# An antibody Fv against a Porphyromonas RNA-binding protein

The binder, an antibody Fv, covers a surface of helices, loops and a little strand on an RNA-binding protein from Porphyromonas. Acidic side chains lie there among polar and hydrophobic ones.

Target sequence: MQKRYPEKIGTVLKEWLEKEADFAEGVYQDKALQLFRKKMAPIAGHIKESSCRHNTLYVRMRSSAMAQMLRENKEQIMQSINEDLNYIAIEDIRIFN

Starting design: VH: EVQLVESGGGLVQPGGSLRLSCAASGYTISDYAMNWVRQAPGKGLEWVGMILLDNGIIRYNQKFKDRFTISVDKSKNTLYLQMNSLRAEDTAVYYCARALGKGIRNPFLYWGQGTLVTVSS VL: DIQMTQSPSSLSASVGDRVTITCRASKTVYRSLAWYQQKPGKAPKLLIYSASSLQSGVPSRFSGSGSGTDFTLTISSLQPEDFATYYCQQRRGKAFTFGQGTKVEIK

The two are predicted to dock like this:
Amino acid sequence: MQKRYPEKIGTVLKEWLEKEADFAEGVYQDKALQLFRKKMAPIAGHIKESSCRHNTLYVRMRSSAMAQMLRENKEQIMQSINEDLNYIAIEDIRIFN
Amino acid sequence: EVQLVESGGGLVQPGGSLRLSCAASGYTISDYAMNWVRQAPGKGLEWVGMILLDNGIIRYNQKFKDRFTISVDKSKNTLYLQMNSLRAEDTAVYYCARALGKGIRNPFLYWGQGTLVTVSS
Amino acid sequence: DIQMTQSPSSLSASVGDRVTITCRASKTVYRSLAWYQQKPGKAPKLLIYSASSLQSGVPSRFSGSGSGTDFTLTISSLQPEDFATYYCQQRRGKAFTFGQGTKVEIK
């Protein structure tokens, strides 16, 4: 049996549905962060900390050389993560050392 | 192969109603955010609204929320735009578009050819 | 709603020229910004997403840059098939608003 959504949504329901979308974004950003950490496991010793907010990975590196290598590959890393998720969760990587 | 085909456009008088259809093929319509975008003759693109059925998410451009309703019929793999209380300013080509991925904020990768709505006395 | 202002509204250029189009958001959109190309009578085509990510199949002469409120689309060497109208779109706000468009015409 196919489900049908209502043809019209009241204001309260619309607000609730918008909150559910924002929650899903947060879940996918957390998944992206974990996937980043998994993909970077071979160089985990060079990563001091990492976090994600506003679709941006923030990564602090222990060495300038590794930071620069990560910067040079950030587009490929973002694409790999987003493709695995089938969801554009990461739109930038900001790298500090 | 993903394809989107709009239909249901035509001539309607001010105050009238019209329902547009967007038949989707090559994927399950409820799995992705589906969008309506319109373009008045000689003008730019204007986002109308979106639905992501499986997540229960619907959003409208506030300009249209009182007159336009977006819905999906899963059994027909078809997106609808019900337009009521039409005005001359609603004259436009109406496109349906599917997002690149499953997120509501993903860009619009697949587009239909558009269907023309003309609101005139 | 987040307003998107494109400039210029139109420009004339020759084949081989470097073309730059700008887009400004009224509030930060971080990097949630896409660029589309549209030719007359056709649906828009996605070029760039996430400010700088090139969509598959789009020629490498197209590039995007920027973050926050200021964004740029660049065509490094304009080709005959690039004469079209270009739109930016933000995807951070509740409504996914477009810029007004920039028409690129042959000189």
């Amino acid at each position: 049996m196919q489900k049908r959504y209502p043809e019209k949504i009241g204001t309260v329901l619309k607000e609730w549905l918008e909150k559910e979308a924002d929650f899903a974004e947060g879940v996918y950003q957390d998944k992206a962060l974990q996937l980043f950490r998994k993909k970077m496991a071979p160089i985990a010793g060079h990563i001091k900390e990492s976090s994600c907010r506003h679709n941006t990975l923030y990564v602090r590196m222990r060495s300038s050389a590794m930071a620069q290598m990560l910067r040079e590959n950030k587009e490929q890393i973002m694409q790999s993560i987003n493709e695995d998720l089938n969801y554009i969760a990461i739109e930038d990587i900001r790298i500090f050392n | 192969e993903v394809q989107l085909v709009e239909s249901g456009g035509g001539l309607v008088q001010p105050g009238g109603s019209l329902r547009l259809s967007c038949a989707a093929s090559g994927y399950t319509i409820s799995d992705y955010a589906m969008n309506w975008v319109r373009q008045a003759p000689g003008k730019g693109l204007e986002w109308v609204g979106m639905i992501l059925l499986d997540n229960g998410i619907i959003r409208y451009n506030q300009k249209f929320k009182d007159r336009f309703t977006i819905s999906v019929d899963k059994s027909k793999n078809t997106l609808y735009l019900q337009m009521n209380s039409l005005r001359a300013e609603d004259t436009a080509v109406y496109y349906c578009a599917r997002a690149l991925g499953k997120g509501i904020r993903n860009p619009f990768l697949y587009w239909g050819q558009g269907t023309l709505v003309t609101v005139s006395s | 709603d987040i307003q998107m202002t494109q400039s210029p509204s139109s420009l004339s250029a020759s084949v081989g020229d470097r073309v730059t189009i700008t887009c400004r958001a009224s509030k930060t959109v971080y990097r949630s910004l896409a660029w589309y190309q549209q030719k007359p009578g056709k649906a828009p085509k996605l070029l760039i997403y996430s400010a700088s990510s090139l969509q598959s199949g789009v020629p490498s002469r197209f590039s995007g840059s920027g973050s926050g409120t200021d964004f740029t689309l660049t065509i490094s060497s304009l080709q005959p098939e690039d004469f079209a109208t270009y739109y930016c779109q933000q995807r951070r706000g509740k409504a996914f608003t477009f810029g007004q468009g920039t028409k690129v015409e042959i000189k």

Every structure and every change in binding described here is computed, with nothing measured in the laboratory. Binder residues are marked heavy or light and numbered sequentially along each chain. Each mutant is made from the running best and compared with it.

## CDR-L2, its framework and CDR-H2

Q: Light Tyr49, in the framework, rests against target Ile88. Light p.Tyr49Phe would impair predicted recognition of the target. True?

A: Not true; predicted recognition stays about steady, and the mutation is not kept. The pose shifts, but phenylalanine still meets target Ile88, suggesting that the hydroxyl is dispensable.

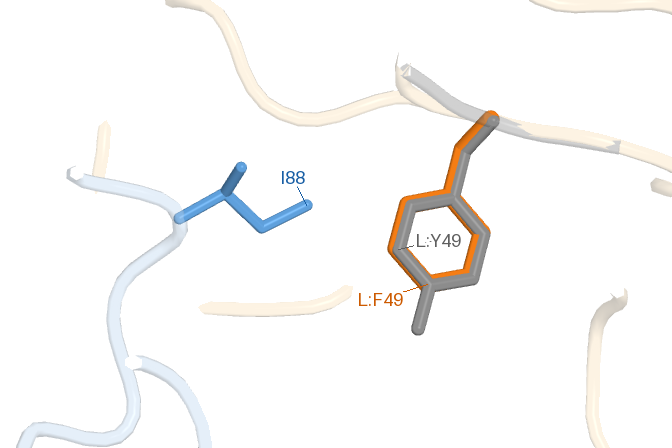
Light p.Tyr49Phe beside target Ile88, with the old binder laid onto the new pose, the old side chain gray, the new one orange and the target blue. Each close-up shows one of several predicted models, with close polar atoms joined by dashes; the text goes by what most predictions agree on, which may be fewer bonds.

Q: Heavy Gly56 in CDR-H2 grazes target Leu17, and light Ser53 in CDR-L2 grazes target Glu75. What is the predicted binding consequence of heavy p.Gly56Asn with light p.Ser53Asn?

A: Decline. Heavy Asn56 only brushes target Leu17 and Glu20, while light Asn53 finds no lasting partner. The pose shifts, adding heavy-chain contacts with target Lys14 and Leu17. Neither mutation can be blamed alone, and both are dropped.

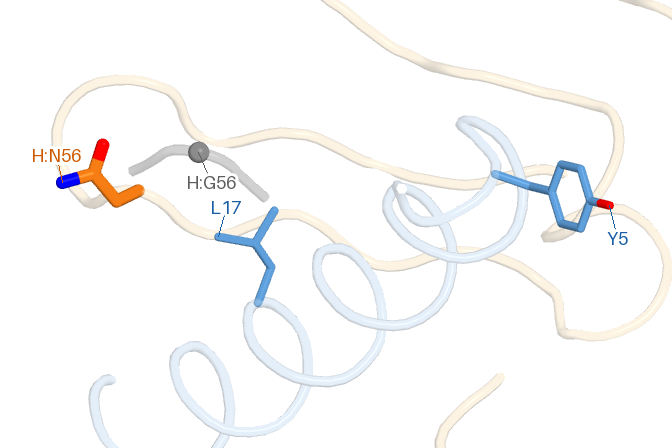
Heavy p.Gly56Asn with target Tyr5 and Leu17.

Q: How is modelled binding affected by light p.Ser53Gly alone, which removes the side chain skimming target Glu75?

A: Negatively, so serine stays. Glycine makes no stable contact, and the pose moves, picking up contacts elsewhere. A small hydroxyl may suit this acidic neighbor better than the faint contact suggests.

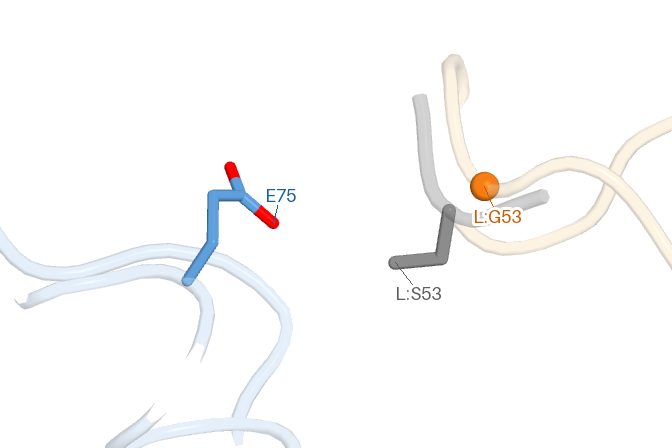
Light p.Ser53Gly with target Glu75.

## CDR-L3 and CDR-L1

Q: Light Arg92 in CDR-L3 hydrogen-bonds to target Asn55 and forms a salt bridge with target Glu91. Is light p.Arg92His predicted to be affinity-enhancing, affinity-reducing or neutral?

A: Affinity-reducing, and it is set aside. Histidine holds neither partner. Being shorter and mostly uncharged, it probably lacks both the reach and the attraction that arginine supplies.

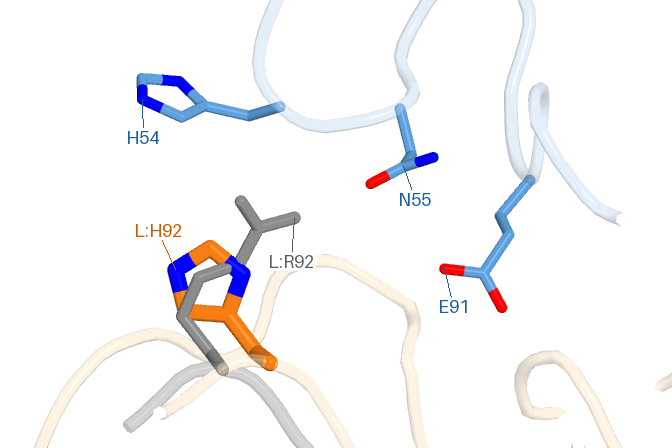
Light p.Arg92His with target His54, Asn55 and Glu91.

Q: Light Arg31 in CDR-L1 hydrogen-bonds to the backbone of target Glu91 and lies against it and Asp92; light Lys94 in CDR-L3 has no regular contact. Light p.Arg31Tyr with light p.Lys94Leu would impair predicted recognition. True?

A: True, predicted recognition is severely impaired, and the pair is dropped. The binder cannot be placed reliably on the target. Losing two positive charges against an acidic surface may be the cause, though the two effects cannot be separated.

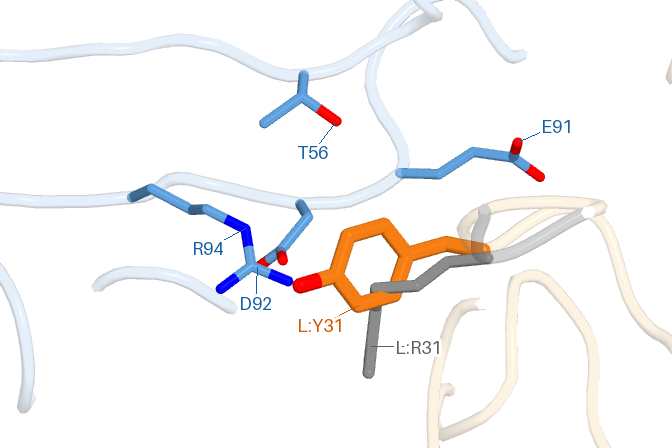
Light p.Arg31Tyr, laid onto the earlier design's pose, with target Thr56, Glu91, Asp92 and Arg94.

## CDR-H3 and the neighboring light-chain loops

Q: Heavy Gly101 in CDR-H3 just reaches target Asn86. What verdict describes the expected binding consequence of heavy p.Gly101Leu?

A: Improvement. Leucine settles against target Asn86, Tyr87 and Ile88, probably covering surface that glycine leaves open. Elsewhere, heavy Arg59 gains a salt bridge to target Glu18, and heavy Asn106 leaves target Ile88. This mutant becomes the running best.

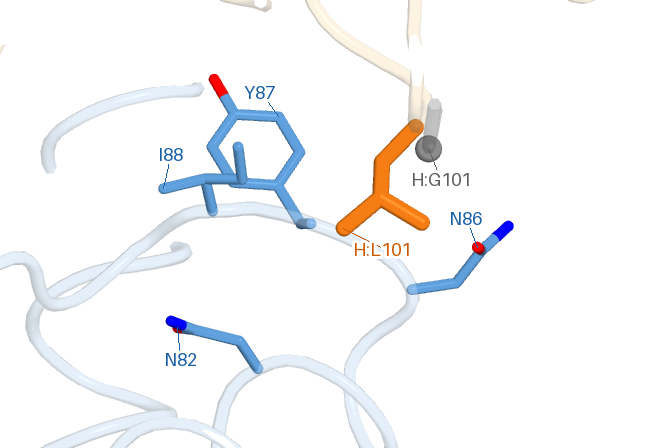
Heavy p.Gly101Leu with target Asn82, Asn86, Tyr87 and Ile88.

Q: Light Ser32 in CDR-L1 hydrogen-bonds to target Glu91. How is predicted binding affected by light p.Ser32Pro?

A: Very negatively, so serine stays. No dependable pose emerges. Proline has neither a hydroxyl nor a backbone NH to offer a carboxylate, and its rigid ring may also distort the loop.

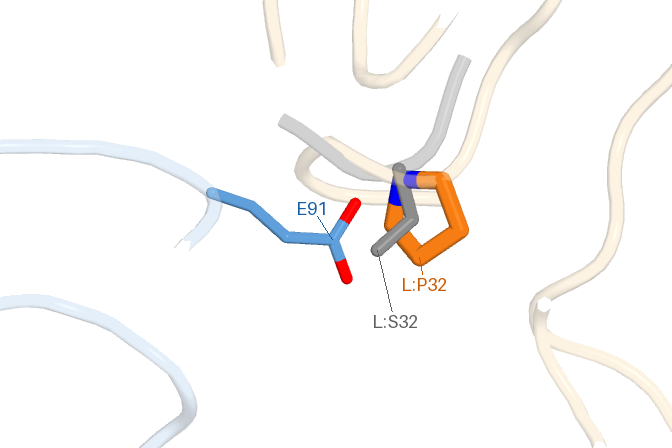
Light p.Ser32Pro with target Glu91.

Q: Heavy Arg105 in CDR-H3 makes a salt bridge with target Glu25. Does the prediction class heavy p.Arg105Tyr as affinity-enhancing, affinity-reducing or neutral?

A: Affinity-reducing, so arginine is retained. Tyrosine still lies against target Glu25, but a neutral ring seems a poor substitute for a pair of opposite charges.

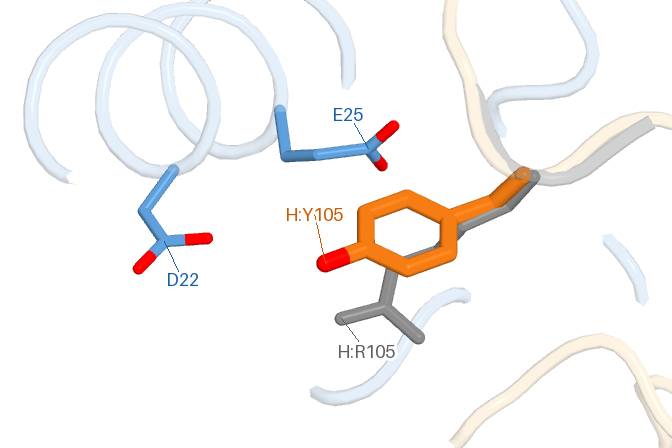
Heavy p.Arg105Tyr with target Asp22 and Glu25.

Q: Light Tyr30 in CDR-L1 leans on target His54. Light p.Tyr30Phe would impair modelled recognition. True?

A: Not true; modelled recognition holds roughly level, and the running best is unchanged. Phenylalanine keeps the contact with target His54, so the ring appears to matter more than its hydroxyl.

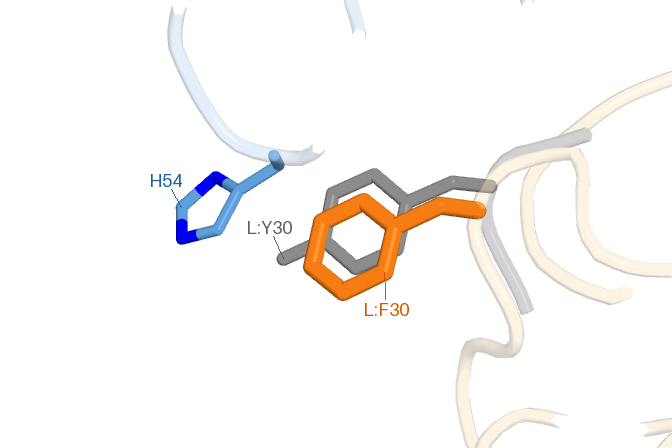
Light p.Tyr30Phe with target His54.

Q: Light Ser50 in CDR-L2 sits against target Glu91 and hydrogen-bonds to it. What is the computed binding consequence of light p.Ser50Asp?

A: Decline, and a steep one. The mutant has no trustworthy pose and is discarded. Aspartate replaces a hydrogen-bond donor with a negative charge beside the target's glutamate, so repulsion is the likely explanation.

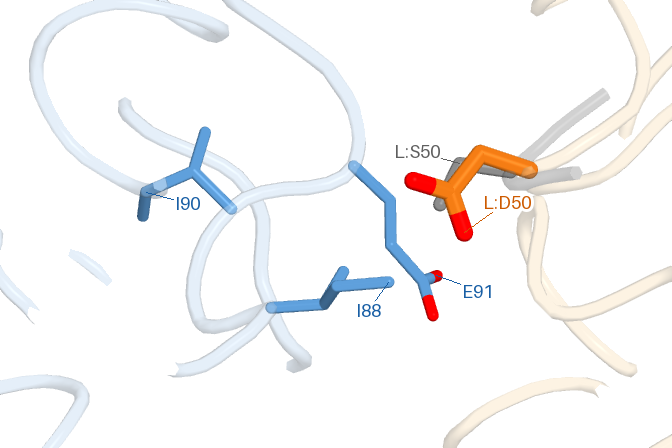
Light p.Ser50Asp with target Ile88, Ile90 and Glu91.

Q: How is predicted binding affected by light p.Ser32Lys, which replaces the CDR-L1 serine bonded to target Glu91?

A: It isn't, really, and the running best stands. Lysine forms a salt bridge with target Glu91 and a hydrogen bond with target Asn55. However, light Arg92 loses those same interactions, and light Tyr30 leaves target His54. One positive side chain apparently takes over from another, for no net gain.

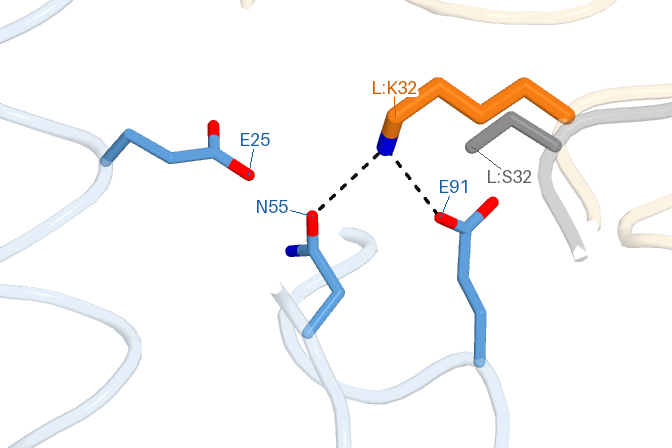
Light p.Ser32Lys with target Glu25, Asn55 and Glu91.

Q: Heavy Gly103 in CDR-H3 has only a glancing contact with target Tyr87. Is heavy p.Gly103Tyr expected to be affinity-enhancing, affinity-reducing or neutral?

A: Strongly affinity-reducing, so glycine stays. Tyrosine hydrogen-bonds to the backbone of target Ala21 and presses on target Ala24 and Tyr87. The pose shifts, and among other changes heavy Arg59 trades target Glu18 for Asp22. The added contacts do not explain the loss; perhaps the loop needs glycine's small size or flexibility.

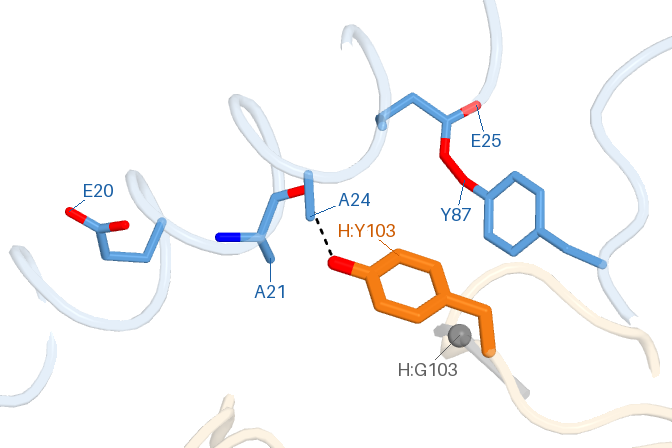
Heavy p.Gly103Tyr with target Glu20, Ala21, Ala24, Glu25 and Tyr87.

Q: Light Arg92 links CDR-L3 to target Asn55 and Glu91. Light p.Arg92Tyr would impair predicted recognition. True?

A: True, predicted recognition is greatly impaired, and arginine remains. Tyrosine loses both links and merely brushes target His54, to which light Tyr30 gains a hydrogen bond. As with histidine, a ring seems unable to replace a long, positive side chain here.

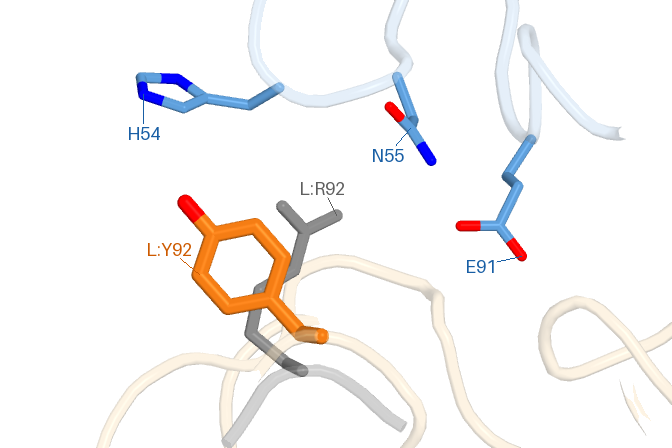
Light p.Arg92Tyr with target His54, Asn55 and Glu91.

## CDR-H2 and CDR-H3

Q: Heavy Asn55 in CDR-H2 skims target Leu17, while heavy Leu101 covers target Asn86, Tyr87 and Ile88. Which verdict gives the predicted binding consequence of heavy p.Asn55Lys with heavy p.Leu101Tyr?

A: Improvement. Heavy Lys55 still only skims target Leu17, whereas heavy Tyr101 keeps leucine's partners and extends to target Asn82 and Glu83. Broader coverage by the ring is a plausible reason, but neither mutation is tested alone. Both enter the running best.

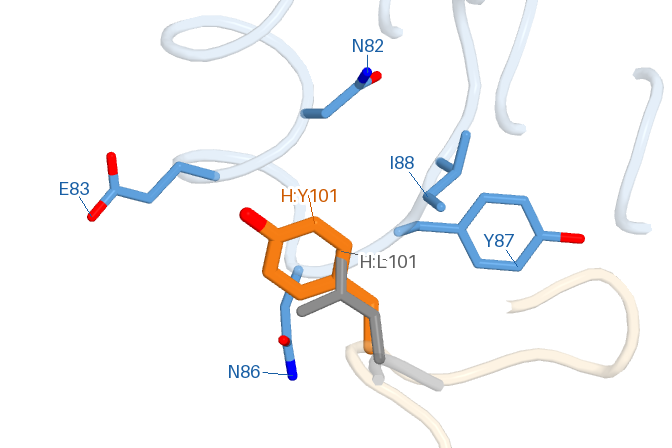
Heavy p.Leu101Tyr with target Asn82, Glu83, Asn86, Tyr87 and Ile88.

## The light chain around target Glu91

Q: Light Gly93 in CDR-L3 has no consistent contact with the target. How is computed binding affected by light p.Gly93Ser?

A: Hardly at all, and the mutation is not carried forward. Serine finds no partner either, probably because it sits too far from the target.

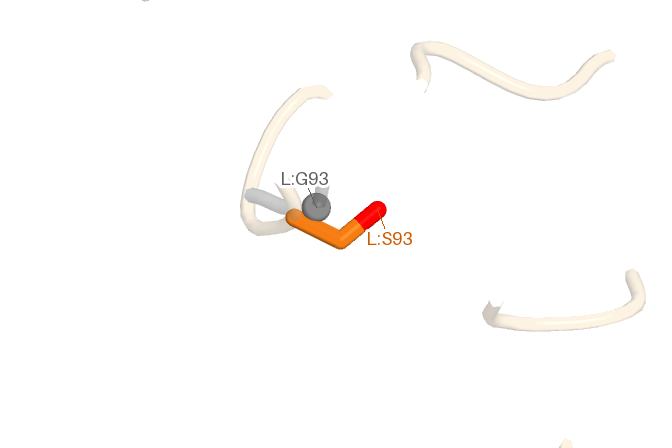
Light p.Gly93Ser, with no target residue near enough to draw.

Q: Light Arg91 in CDR-L3 forms a salt bridge with target Glu91 in the running best. Is light p.Arg91Tyr modelled as affinity-enhancing, affinity-reducing or neutral?

A: Affinity-enhancing, and this mutant becomes the running best. Tyrosine both hydrogen-bonds to target Glu91 and lies against it, while light Tyr49 loses touch with target Ile88. With light Arg92 already supplying positive charge, a close-fitting neutral donor may serve better than another arginine.

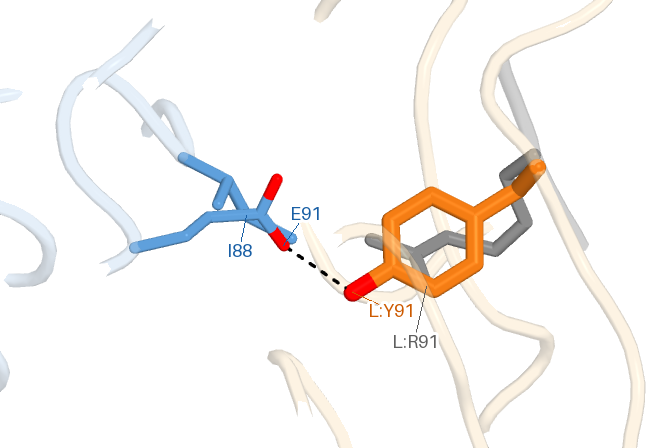
Light p.Arg91Tyr with target Ile88 and Glu91.

Q: Light Arg31 lies along target Glu91 and Asp92, bonding to the backbone of the former and now forming a salt bridge with the latter. Light p.Arg31Phe would impair predicted recognition. True?

A: True, predicted recognition is impaired, so arginine stays. Phenylalanine touches both residues but makes neither polar interaction, which is the likely cost. Light Tyr30 also leaves target His54, and new hydrogen bonds from light Tyr49 and the light Leu54 backbone to target Gln79 do not appear to compensate.

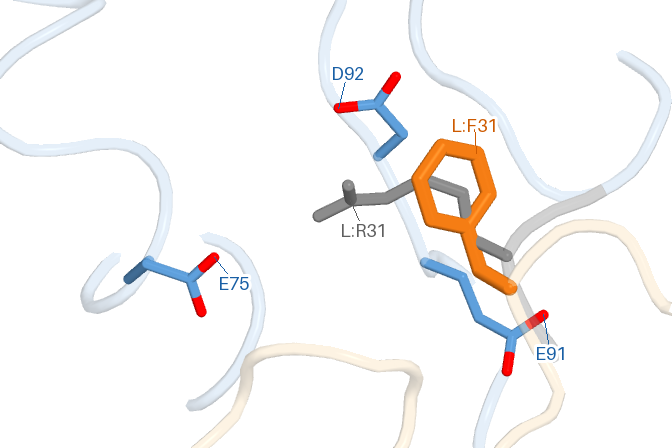
Light p.Arg31Phe with target Glu75, Glu91 and Asp92.

## The whole interface

The overall best design carries heavy p.Asn55Lys, heavy p.Gly101Tyr (reached by way of leucine) and light p.Arg91Tyr. It is predicted to bind far better than the starting design, and its interface is modelled with confidence.

Final design: VH: EVQLVESGGGLVQPGGSLRLSCAASGYTISDYAMNWVRQAPGKGLEWVGMILLDKGIIRYNQKFKDRFTISVDKSKNTLYLQMNSLRAEDTAVYYCARALYKGIRNPFLYWGQGTLVTVSS VL: DIQMTQSPSSLSASVGDRVTITCRASKTVYRSLAWYQQKPGKAPKLLIYSASSLQSGVPSRFSGSGSGTDFTLTISSLQPEDFATYYCQQYRGKAFTFGQGTKVEIK

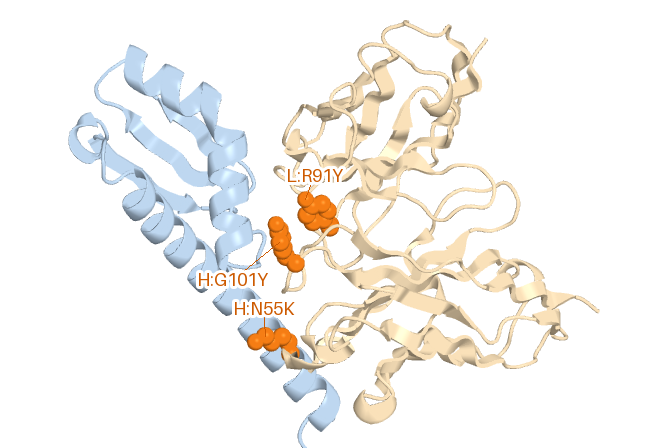
The final complex, with the target pale blue, the binder pale orange and the side chains that differ from the start as orange spheres.

The predictions favor surrounding target Glu91 with hydrogen-bond donors and well-placed positive charge. Light Ser32, Ser50 and Tyr91 supply hydroxyls. Arginine is preferred at light 92, which joins target Glu91 and Asn55; at light 31, which holds target Asp92 and the Glu91 backbone; and at heavy 105, which pairs with target Glu25 and Glu91 in the final design.

Along the target's Asn82 to Ile88 stretch, they favor a large side chain at heavy 101. Leucine helps on its own, and tyrosine does better still when paired with heavy Lys55. Beside it, heavy Lys102 bonds backbone to backbone with target Asn86, and heavy Pro107 rests on target Ile88. Glycine is preferred to tyrosine at heavy 103, and serine is favored at light 53 near target Glu75, while either tyrosine or phenylalanine serves at light 30 and 49.

The predictions argue against an acid at light 50, proline at light 32, and rings in place of the arginines at light 31, light 92 and heavy 105. They also give little reason to add contacts that merely displace existing ones or come with a shifted pose.